# Exploring substitutions in a minibinder against ribosomal protein uS10

The target was the bacterial small ribosomal subunit protein uS10.

Target sequence: MATQKIRIRLKAYDSKLLDQSAGEIVETAKRTGAKVAGPIPLPTRINKFTVLRSPHVDKKSREQFEIRTHKRLLDILEPTQQTLDALMKLDLSAGVDVEIKS

Starting binder sequence: ESSEERAERLLAEFYELMRRVKEEDDPDEAIEEAHDVIMEAAETLEPEVAIDFLRKAGDLIIEYGGKMLAAPLVKDLVEHGGEEEALEFLRKY

Predicted starting complex, target first:
């Protein structure tokens, strides 16, 4: 429908892969006649984990690890049926999580 | 609703959303809603009203740390003929 937009939230642990996938979506949308808003960066989610690495080191010794989830918000404006068909065929990298919001 | 009345409503909404962006542990939804407000203003306000709205929204972005919205704000300013306002925003930023 002409007034409906497609909102896409992209998530990945690898920011380079995330930006590549966002670019593929933008290119596909533009090639099929849709307009694009974004991608804008959403705040990175940081999950921290603490593990004890070595029992023969000081008992207070700890290592912290963090996993960063990078996020992008992308809107496809005025999508055509060709846009929808092309997006359904788009083969994005396995490391990128795609959430479509209406 | 006049263009000016809509601008006032949208700016009040944007202000509240920027407070949420600053205060919430997970501000993603507030950012998405703020982006929607910018798009509605750009699409529905008369050009001179839109420029004024976007200038004021830019001040809030700077104050509340909404930097992810800077690029769409500048794009909309330029598209409505607000190049001077876009430059002023970028100088503050």
């Amino acid at each position: 429908m002409a007034t409906q937009k497609i909102r896409i939230r992209l998530k990945a642990y690898d920011s380079k892969l995330l930006d590549q996938s966002a670019g593929e979506i933008v290119e596909t949308a533009k090639r099929t006649g849709a307009k694009v808003a974004g991608p804008i960066p959403l705040p990175t989610r940081i999950n921290k984990f603490t593990v004890l690495r070595s029992p023969h080191v000081d008992k207070k010794s700890r290592e912290q690890f963090e996993i960063r989830t990078h996020k992008r918000l992308l809107d496809i404006l005025e999508p055509t049926q060709q846009t929808l068909d092309a997006l359904m065929k788009l083969d994005l990298s396995a490391g990128v999580d795609v959430e479509i919001k209406s | 609703e006049s263009s000016e009345e809509r601008a006032e409503r949208l700016l009040a909404e944007f202000y509240e959303l920027m407070r949420r962006v600053k205060e919430e542990d997970d501000p993603d939804e507030a950012i998405e809603e703020a982006h929607d407000v910018i798009m509605e203003a750009a699409e529905t306000l008369e050009p001179e009203v839109a420029i004024d709205f976007l200038r004021k929204a830019g001040d809030l972005i700077i104050e509340y740390g909404g930097k992810m919205l800077a690029a769409p704000l500048v794009k909309d300013l330029v598209e409505h003929g607000g190049e001077e306002e876009a430059l002023e925003f970028l100088r503050k930023y």

Every structure and binding outcome here was predicted by computation; none was measured in an experiment.

## Round 1: Ile31Met/Met68Phe

The binder was altered by Ile31Met/Met68Phe. Its Ile31, on helix 2, had rested against the target's loop residues Leu42 and Pro43, and its Met68, on helix 4, against neighbouring Pro41.

Its predicted grip was thereby greatly loosened. The variant could not be placed reliably, perhaps because the new side chains, though still hydrophobic, fitted the loop poorly. The starting design remained the parent sequence, the best so far and the basis for the next round.

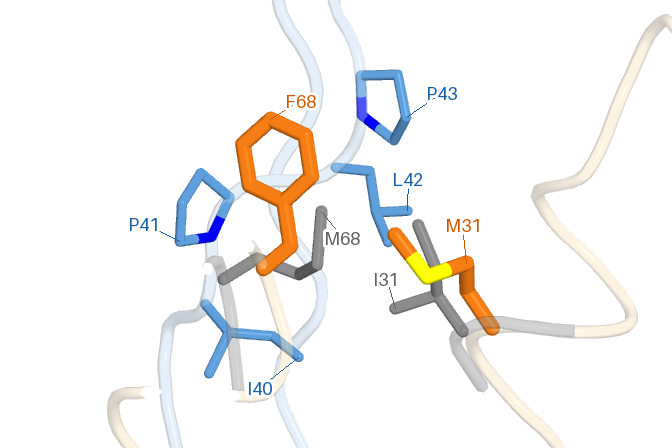
Met68Phe/Ile31Met is shown with old side chains in gray, new ones in orange, and target Ile40, Pro41, Leu42 and Pro43 in blue. Only one of the repeated predictions is pictured each time, with dashes for its possible hydrogen bonds; the text counts only contacts that most of the models share.

## Round 2: Glu29Asp/Asp36Gln/Leu69Tyr

Binder Asp36 had formed salt bridges with target Lys5 and Arg7, close to the target's like-charged Asp75. Binder Leu69 only grazed target Ile40, and binder Glu29 had no lasting contact.

The predicted consequence was sharply weakened binding, and the parent sequence stayed. No dependable binding geometry emerged. Neutral glutamine cannot form salt bridges, a plausible cause, although the other substitutions may have contributed.

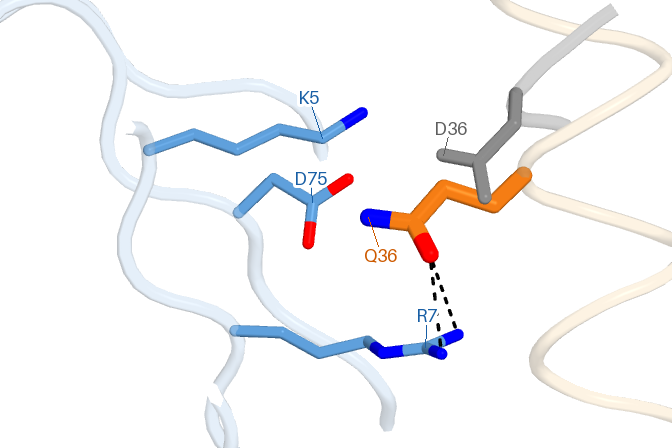
Asp36Gln appears beside target Lys5, Arg7 and Asp75.

## Round 3: Met68Glu/His80Asn

Both substitutions fell on binder helix 4, where Met68 had covered target Pro41 and His80 had no regular partner.

Relative to the parent sequence, the pair was predicted to be detrimental to binding, and it was dropped. The variant's position was uncertain, but I suspected that a charged glutamate was poor company for a nonpolar proline ring.

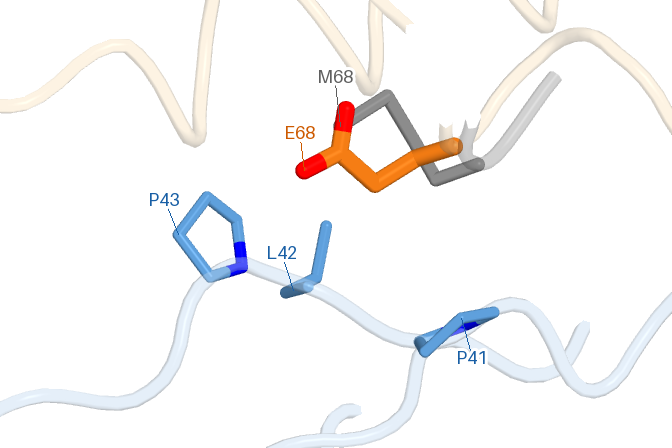
Met68Glu is drawn with target Pro41, Leu42 and Pro43.

## Round 4: Ile31Ala/Glu32Tyr

Binder Ile31 had leaned on target Leu42 and Pro43. Its neighbour Glu32 had formed salt bridges with target Arg9 and Lys101, lain against target Arg7 and Leu73, and made a backbone hydrogen bond to that same Arg7.

Here the substitutions lowered predicted binding steeply and were discarded. No clear arrangement was found. Alanine offers less packing surface and tyrosine lacks the negative charge, so either could have been responsible.

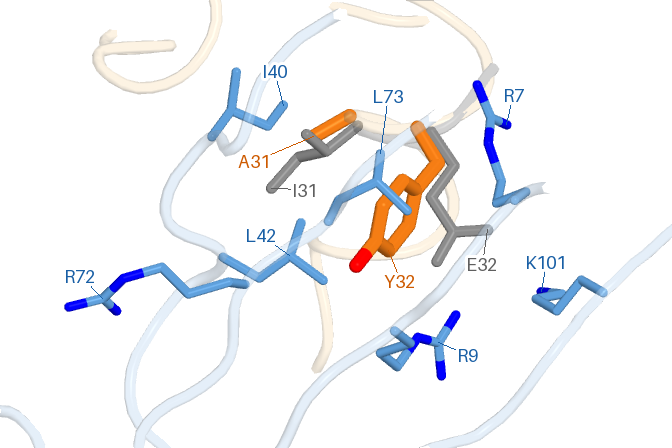
Glu32Tyr/Ile31Ala is overlaid on the earlier design's pose, near target Arg7, Arg9, Leu42 and Leu73.

## Round 5: Asp28Thr/Glu32Asp

On binder helix 2, Asp28 had touched target Leu42 and formed a salt bridge with target Lys71. One turn along, Glu32 had paired with target Arg9 and Lys101.

As I read the prediction, this was a large loss for binding, so the parent sequence stood. The new contacts were unresolved. Threonine removed one charge, and aspartate, a carbon shorter than glutamate, may have held the other out of reach.

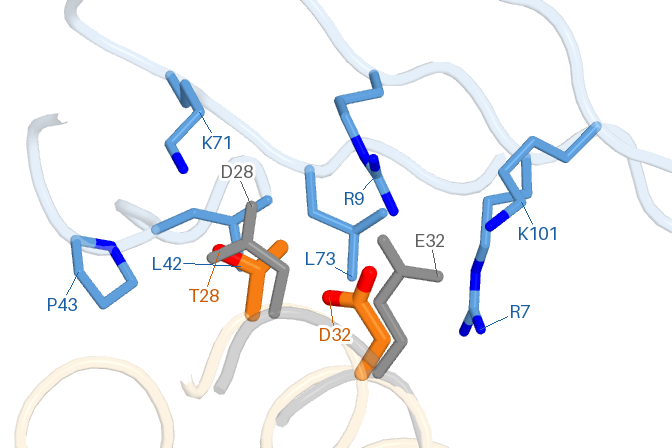
Glu32Asp/Asp28Thr is laid onto the earlier design's pose, with target Arg9, Leu42, Lys71 and Lys101.

## Round 6: Glu32Ala/Met39Tyr

The binder was altered at Glu32, the partner of target Arg9 and Lys101, and at Met39 on the same helix, which had brushed target Lys5, Arg7, Ala37 and Asp75.

Its modelled grip was loosened, and the variant was set aside. It had no trustworthy placement. Losing the glutamate's salt bridges seemed a likely cost, while the tyrosine's effect could not be separated out.

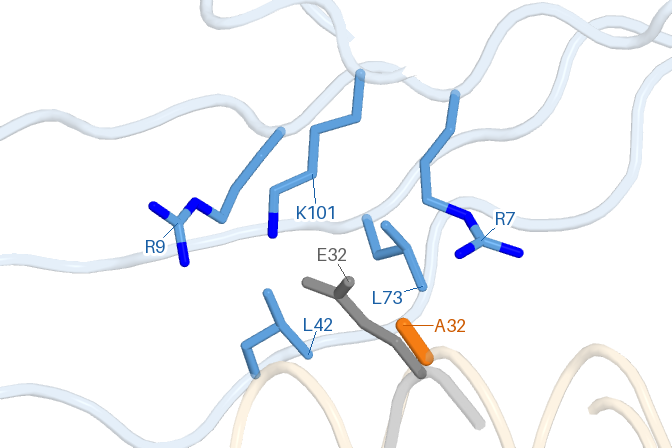
Glu32Ala is shown among target Arg7, Arg9, Leu73 and Lys101.

## Round 7: Glu32Lys/Leu69Trp

Binder Glu32 had faced target Arg7, Arg9 and Lys101, while binder Leu69 had just reached target Ile40.

The computed consequence was much weaker binding, and neither substitution was kept. The complex was too uncertain to read. Lysine would probably be repelled by those basic residues, and tryptophan may have added crowding.

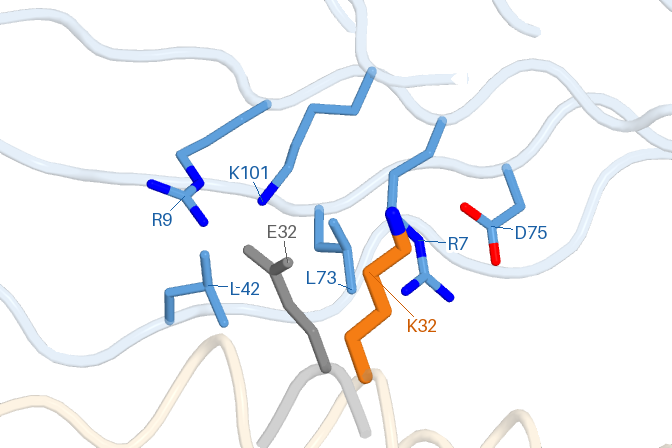
Glu32Lys is superimposed on the earlier design's pose, beside target Arg7, Arg9 and Lys101.

## Round 8: Glu29Trp/Glu32Phe

Two acids on binder helix 2 became aromatic. Glu29 had lacked a consistent contact, whereas Glu32 had bridged to target Arg9 and Lys101.

The pair was predicted to be strongly detrimental to binding, and the parent sequence was retained. No convincing docking resulted. Phenylalanine might lie against target Leu73, but presumably could not replace the charge pairing.

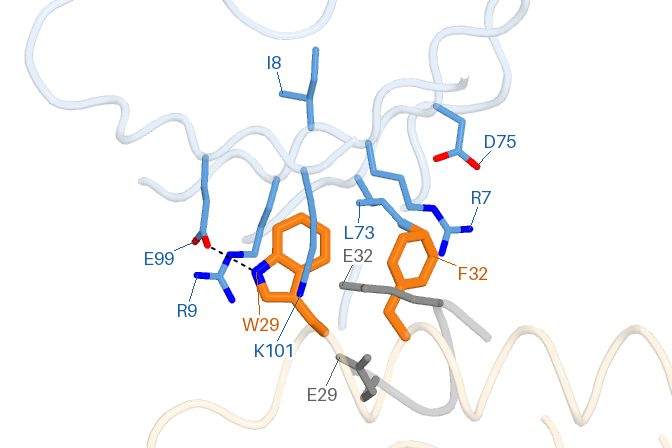
Glu32Phe/Glu29Trp appears with target Arg7, Arg9, Leu73 and Lys101.

## Round 9: Asp36Tyr/Pro72Leu

Binder Asp36 had paired with target Lys5 and Arg7, and binder Pro72, on helix 4, had sat against target Ile40.

Here the substitutions lowered expected binding greatly, leaving the parent sequence in place. The binder's location became doubtful. As with glutamine earlier, position 36 lost its charge, which could explain the result without implicating the leucine.

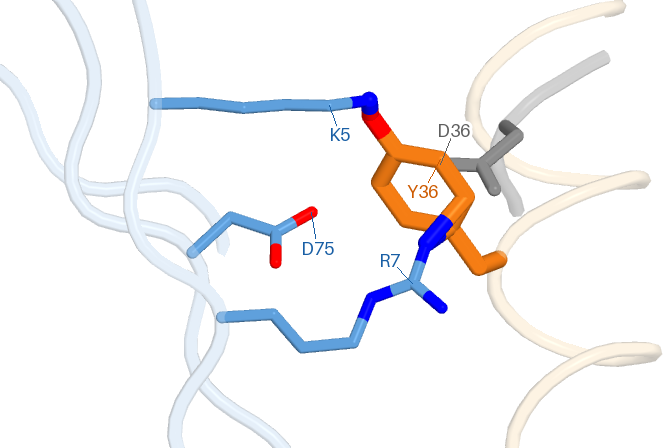
Asp36Tyr is drawn beside target Lys5, Arg7 and Asp75.

## Round 10: Ile31Thr/Met68Phe

Binder Ile31 and Met68 had together covered the target loop from Pro41 to Pro43.

To my eye, the prediction was a heavy loss for binding, and the pair was dropped. No contacts could be assigned with confidence. Polar threonine may have suited the loop poorly, but Met68Phe was also present in round 1 and could account for both results.

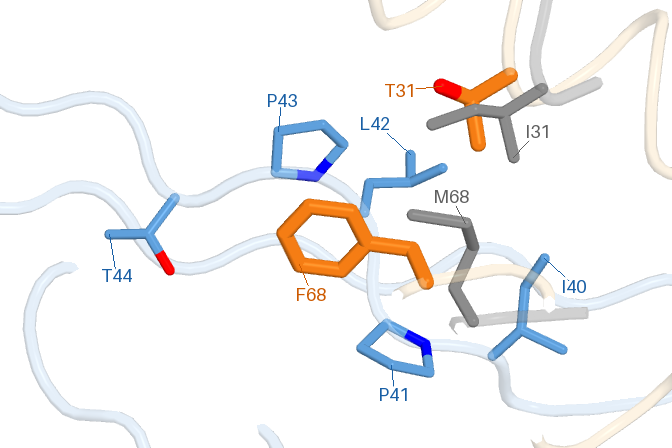
Met68Phe/Ile31Thr is shown along target residues Ile40 to Thr44.

## Round 11: Asp28Arg/Glu29Met

The binder was altered at Asp28, which had met target Leu42 and Lys71, and at Glu29, which had no stable partner.

Its predicted hold became far looser, so the parent sequence carried on. The variant had no well-defined position. Replacing an acid with arginine plausibly turned attraction to target Lys71 into repulsion.

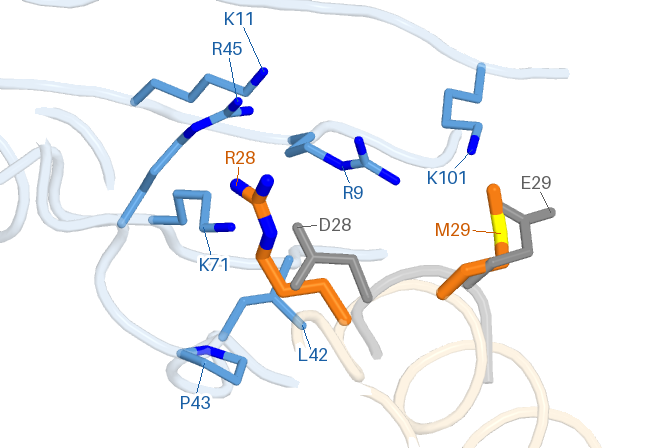
Asp28Arg/Glu29Met is overlaid on the earlier design's pose, near target Leu42, Arg45 and Lys71.

## Round 12: Ile31Val/Lys75Arg

Binder Ile31 had nestled against target Leu42 and Pro43, while binder Lys75, on helix 4, had skimmed target Val36.

The modelled consequence was weakened binding, and the pair was not adopted. The new interface was indistinct. Valine's missing carbon may have reduced packing, though the bulkier arginine could also have mattered.

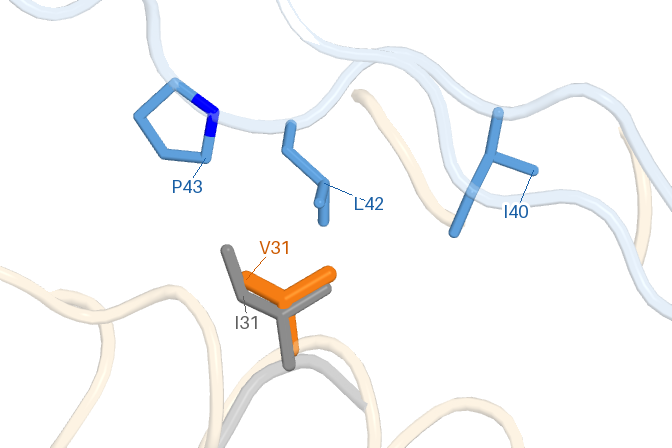
Ile31Val appears beside target Ile40, Leu42 and Pro43.

## Round 13: Glu32Asp/Leu69Val

Two binder side chains were shortened: Glu32, which had reached target Arg9 and Lys101, and Leu69, which had lightly touched target Ile40.

Against the parent sequence, this was computed to be highly detrimental to binding, and it was discarded. No reliable complex emerged. Together with round 5, it suggested that position 32 needed length as well as charge, although Glu32Asp was never tested alone.

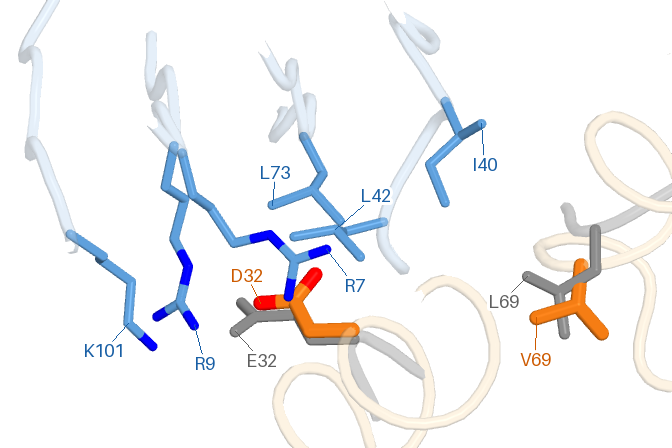
Glu32Asp/Leu69Val is laid onto the earlier design's pose, with target Arg7, Arg9, Ile40 and Lys101.

## Round 14: Asp28Phe/Glu32Tyr/Pro72Tyr

Aromatic rings replaced binder Asp28 and Glu32, which had formed salt bridges with target Lys71, Arg9 and Lys101, and binder Pro72, which had contacted target Ile40.

Here the trio lowered predicted binding sharply, and the parent sequence stayed. The variant's orientation was unclear. Losing both acids was a reasonable explanation, with added bulk another possibility.

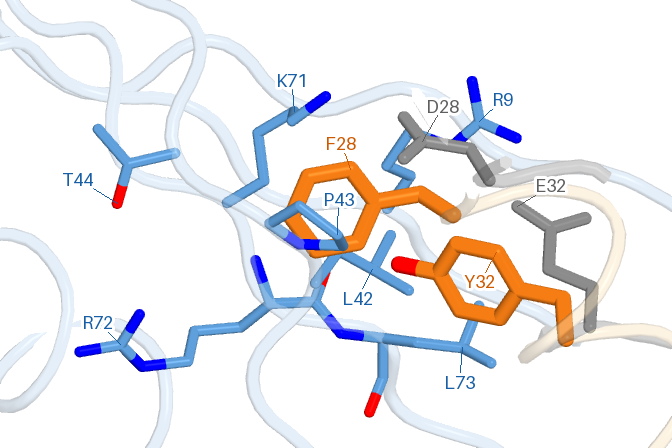
Glu32Tyr/Asp28Phe is superimposed on the earlier design's pose, beside target Arg9, Leu42, Lys71 and Leu73.

## Round 15: His35Phe/Ala71Gly

Binder His35, on helix 2, had made only glancing contact with target Arg7, Ala37, Ile40, Leu73 and Asp75. Binder Ala71, on helix 4, had no persistent contact.

The way I saw it, this was a predicted gain for binding, and the variant became the parent sequence. Binder Phe35 settled against target Ala37, Ile40 and Leu73, while binder Gly71 remained unengaged. Elsewhere, binder Met39 now pressed on target Asp75, and binder Lys75 hydrogen-bonded to the backbone of target Val36. A nonpolar ring probably suited that hydrophobic patch better than polar histidine, although glycine's share was unknown.

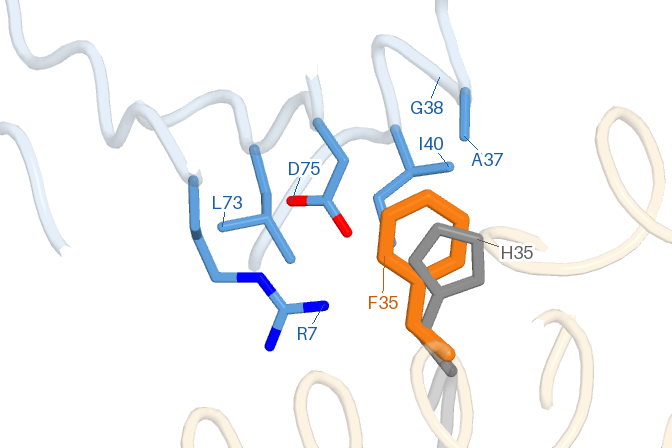
His35Phe is shown among target Arg7, Ala37, Ile40, Leu73 and Asp75.

## Round 16: Val21Ile/Pro72Leu/Lys75Gln

The binder was altered at three positions. Its Pro72 had rested on target Ile40, its Lys75 had bonded to the backbone of target Val36, and its Val21, on helix 1, had no regular target contact.

Its predicted grip was thereby tightened, and all three substitutions entered the parent sequence. Binder Leu72 lay against target Ala37, and binder Gln75 hydrogen-bonded to the backbone of target Val36 and Gly38. Binder Ile21 found no partner. The binder's Glu32 gained a salt bridge with target Arg7, while its Met39 lost the packing against target Asp75.

Glutamine's amide can both donate and accept hydrogen bonds, which may have suited that stretch of backbone. Pro72Leu had also appeared in round 9, so that loss probably reflected Asp36Tyr or the different surrounding sequence.

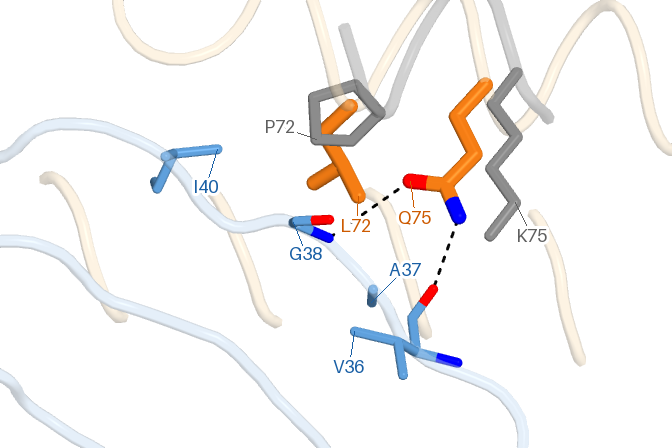
Lys75Gln/Pro72Leu appears with target Val36, Ala37, Gly38 and Ile40.

## Round 17: Ile62Leu/Asp76Asn

Neither Ile62, on binder helix 3, nor Asp76, on binder helix 4, had consistently touched the target.

The predicted consequence was strengthened binding, and both substitutions joined the parent sequence. Neither new residue engaged the target, so the contacts did not explain the gain.

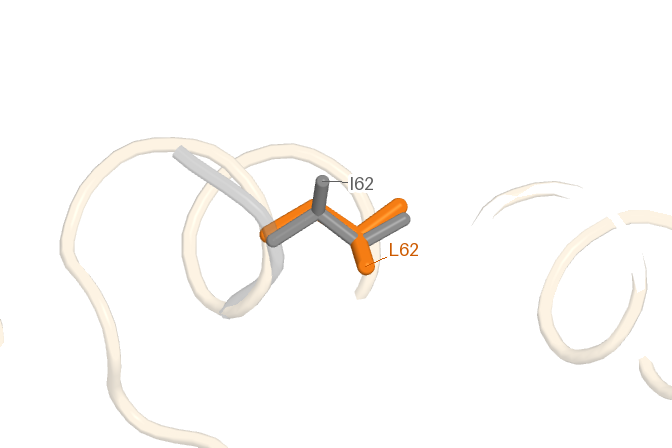
Ile62Leu is shown with no target residue close enough to draw.

## Round 18: Glu48Pro/Gly66Ala

Binder Glu48, on helix 3, and binder Gly66, in a loop, had both lacked lasting target contacts.

Relative to the parent sequence, the pair was predicted to be roughly neutral for binding, and it was not carried forward. The replacements also stayed out of the interface, consistent with so little change.

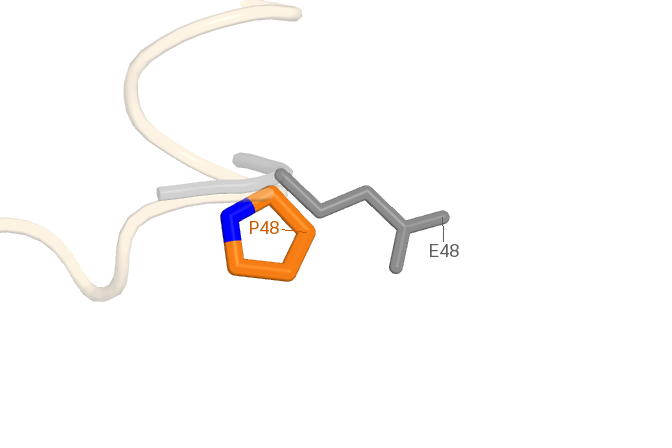
Glu48Pro is shown without target residues, none being near enough.

## His35Phe/Ala71Gly/Val21Ile/Pro72Leu/Lys75Gln/Ile62Leu/Asp76Asn together

The best design came from round 17 and was predicted to bind far better than the starting design.

Final binder sequence: ESSEERAERLLAEFYELMRRIKEEDDPDEAIEEAFDVIMEAAETLEPEVAIDFLRKAGDLILEYGGKMLAGLLVQNLVEHGGEEEALEFLRKY

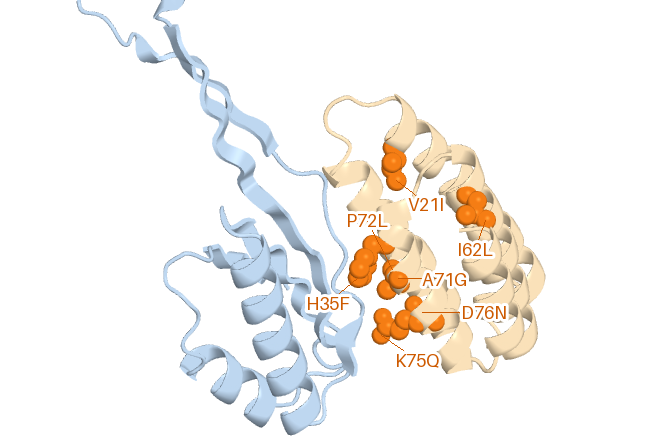
The whole final complex has the target in pale blue, the binder in pale orange, and side chains that differ from the start as orange spheres.

So what did this target want from a binder? Substitutions always came in groups, so the lessons for single positions were inferences.

The predictions favored acids along binder helix 2: Asp28 for target Lys71, Glu32 for target Arg7 and Arg9, and Asp36 for target Lys5 and Arg7, despite the target's nearby Asp75.

They also favored hydrophobic side chains of suitable shape. Binder Phe35 covered target Ala37, Ile40 and Leu73 and touched target Asp75, while binder Met39 and Leu72 met target Ala37. Binder Pro27, Ile31 and Met68 held the target loop from Pro41 to Pro43. At binder position 75, the favored design used glutamine to reach the backbone of target Val36 and Gly38.

The predictions argued against neutralizing or reversing those binder acids, shortening Glu32, reshaping or shrinking Ile31, and putting a charge or an aromatic ring at position 68. The predicted gains came with those residues preserved, and most clearly changed the interface where glancing contacts became close packing or backbone hydrogen bonds.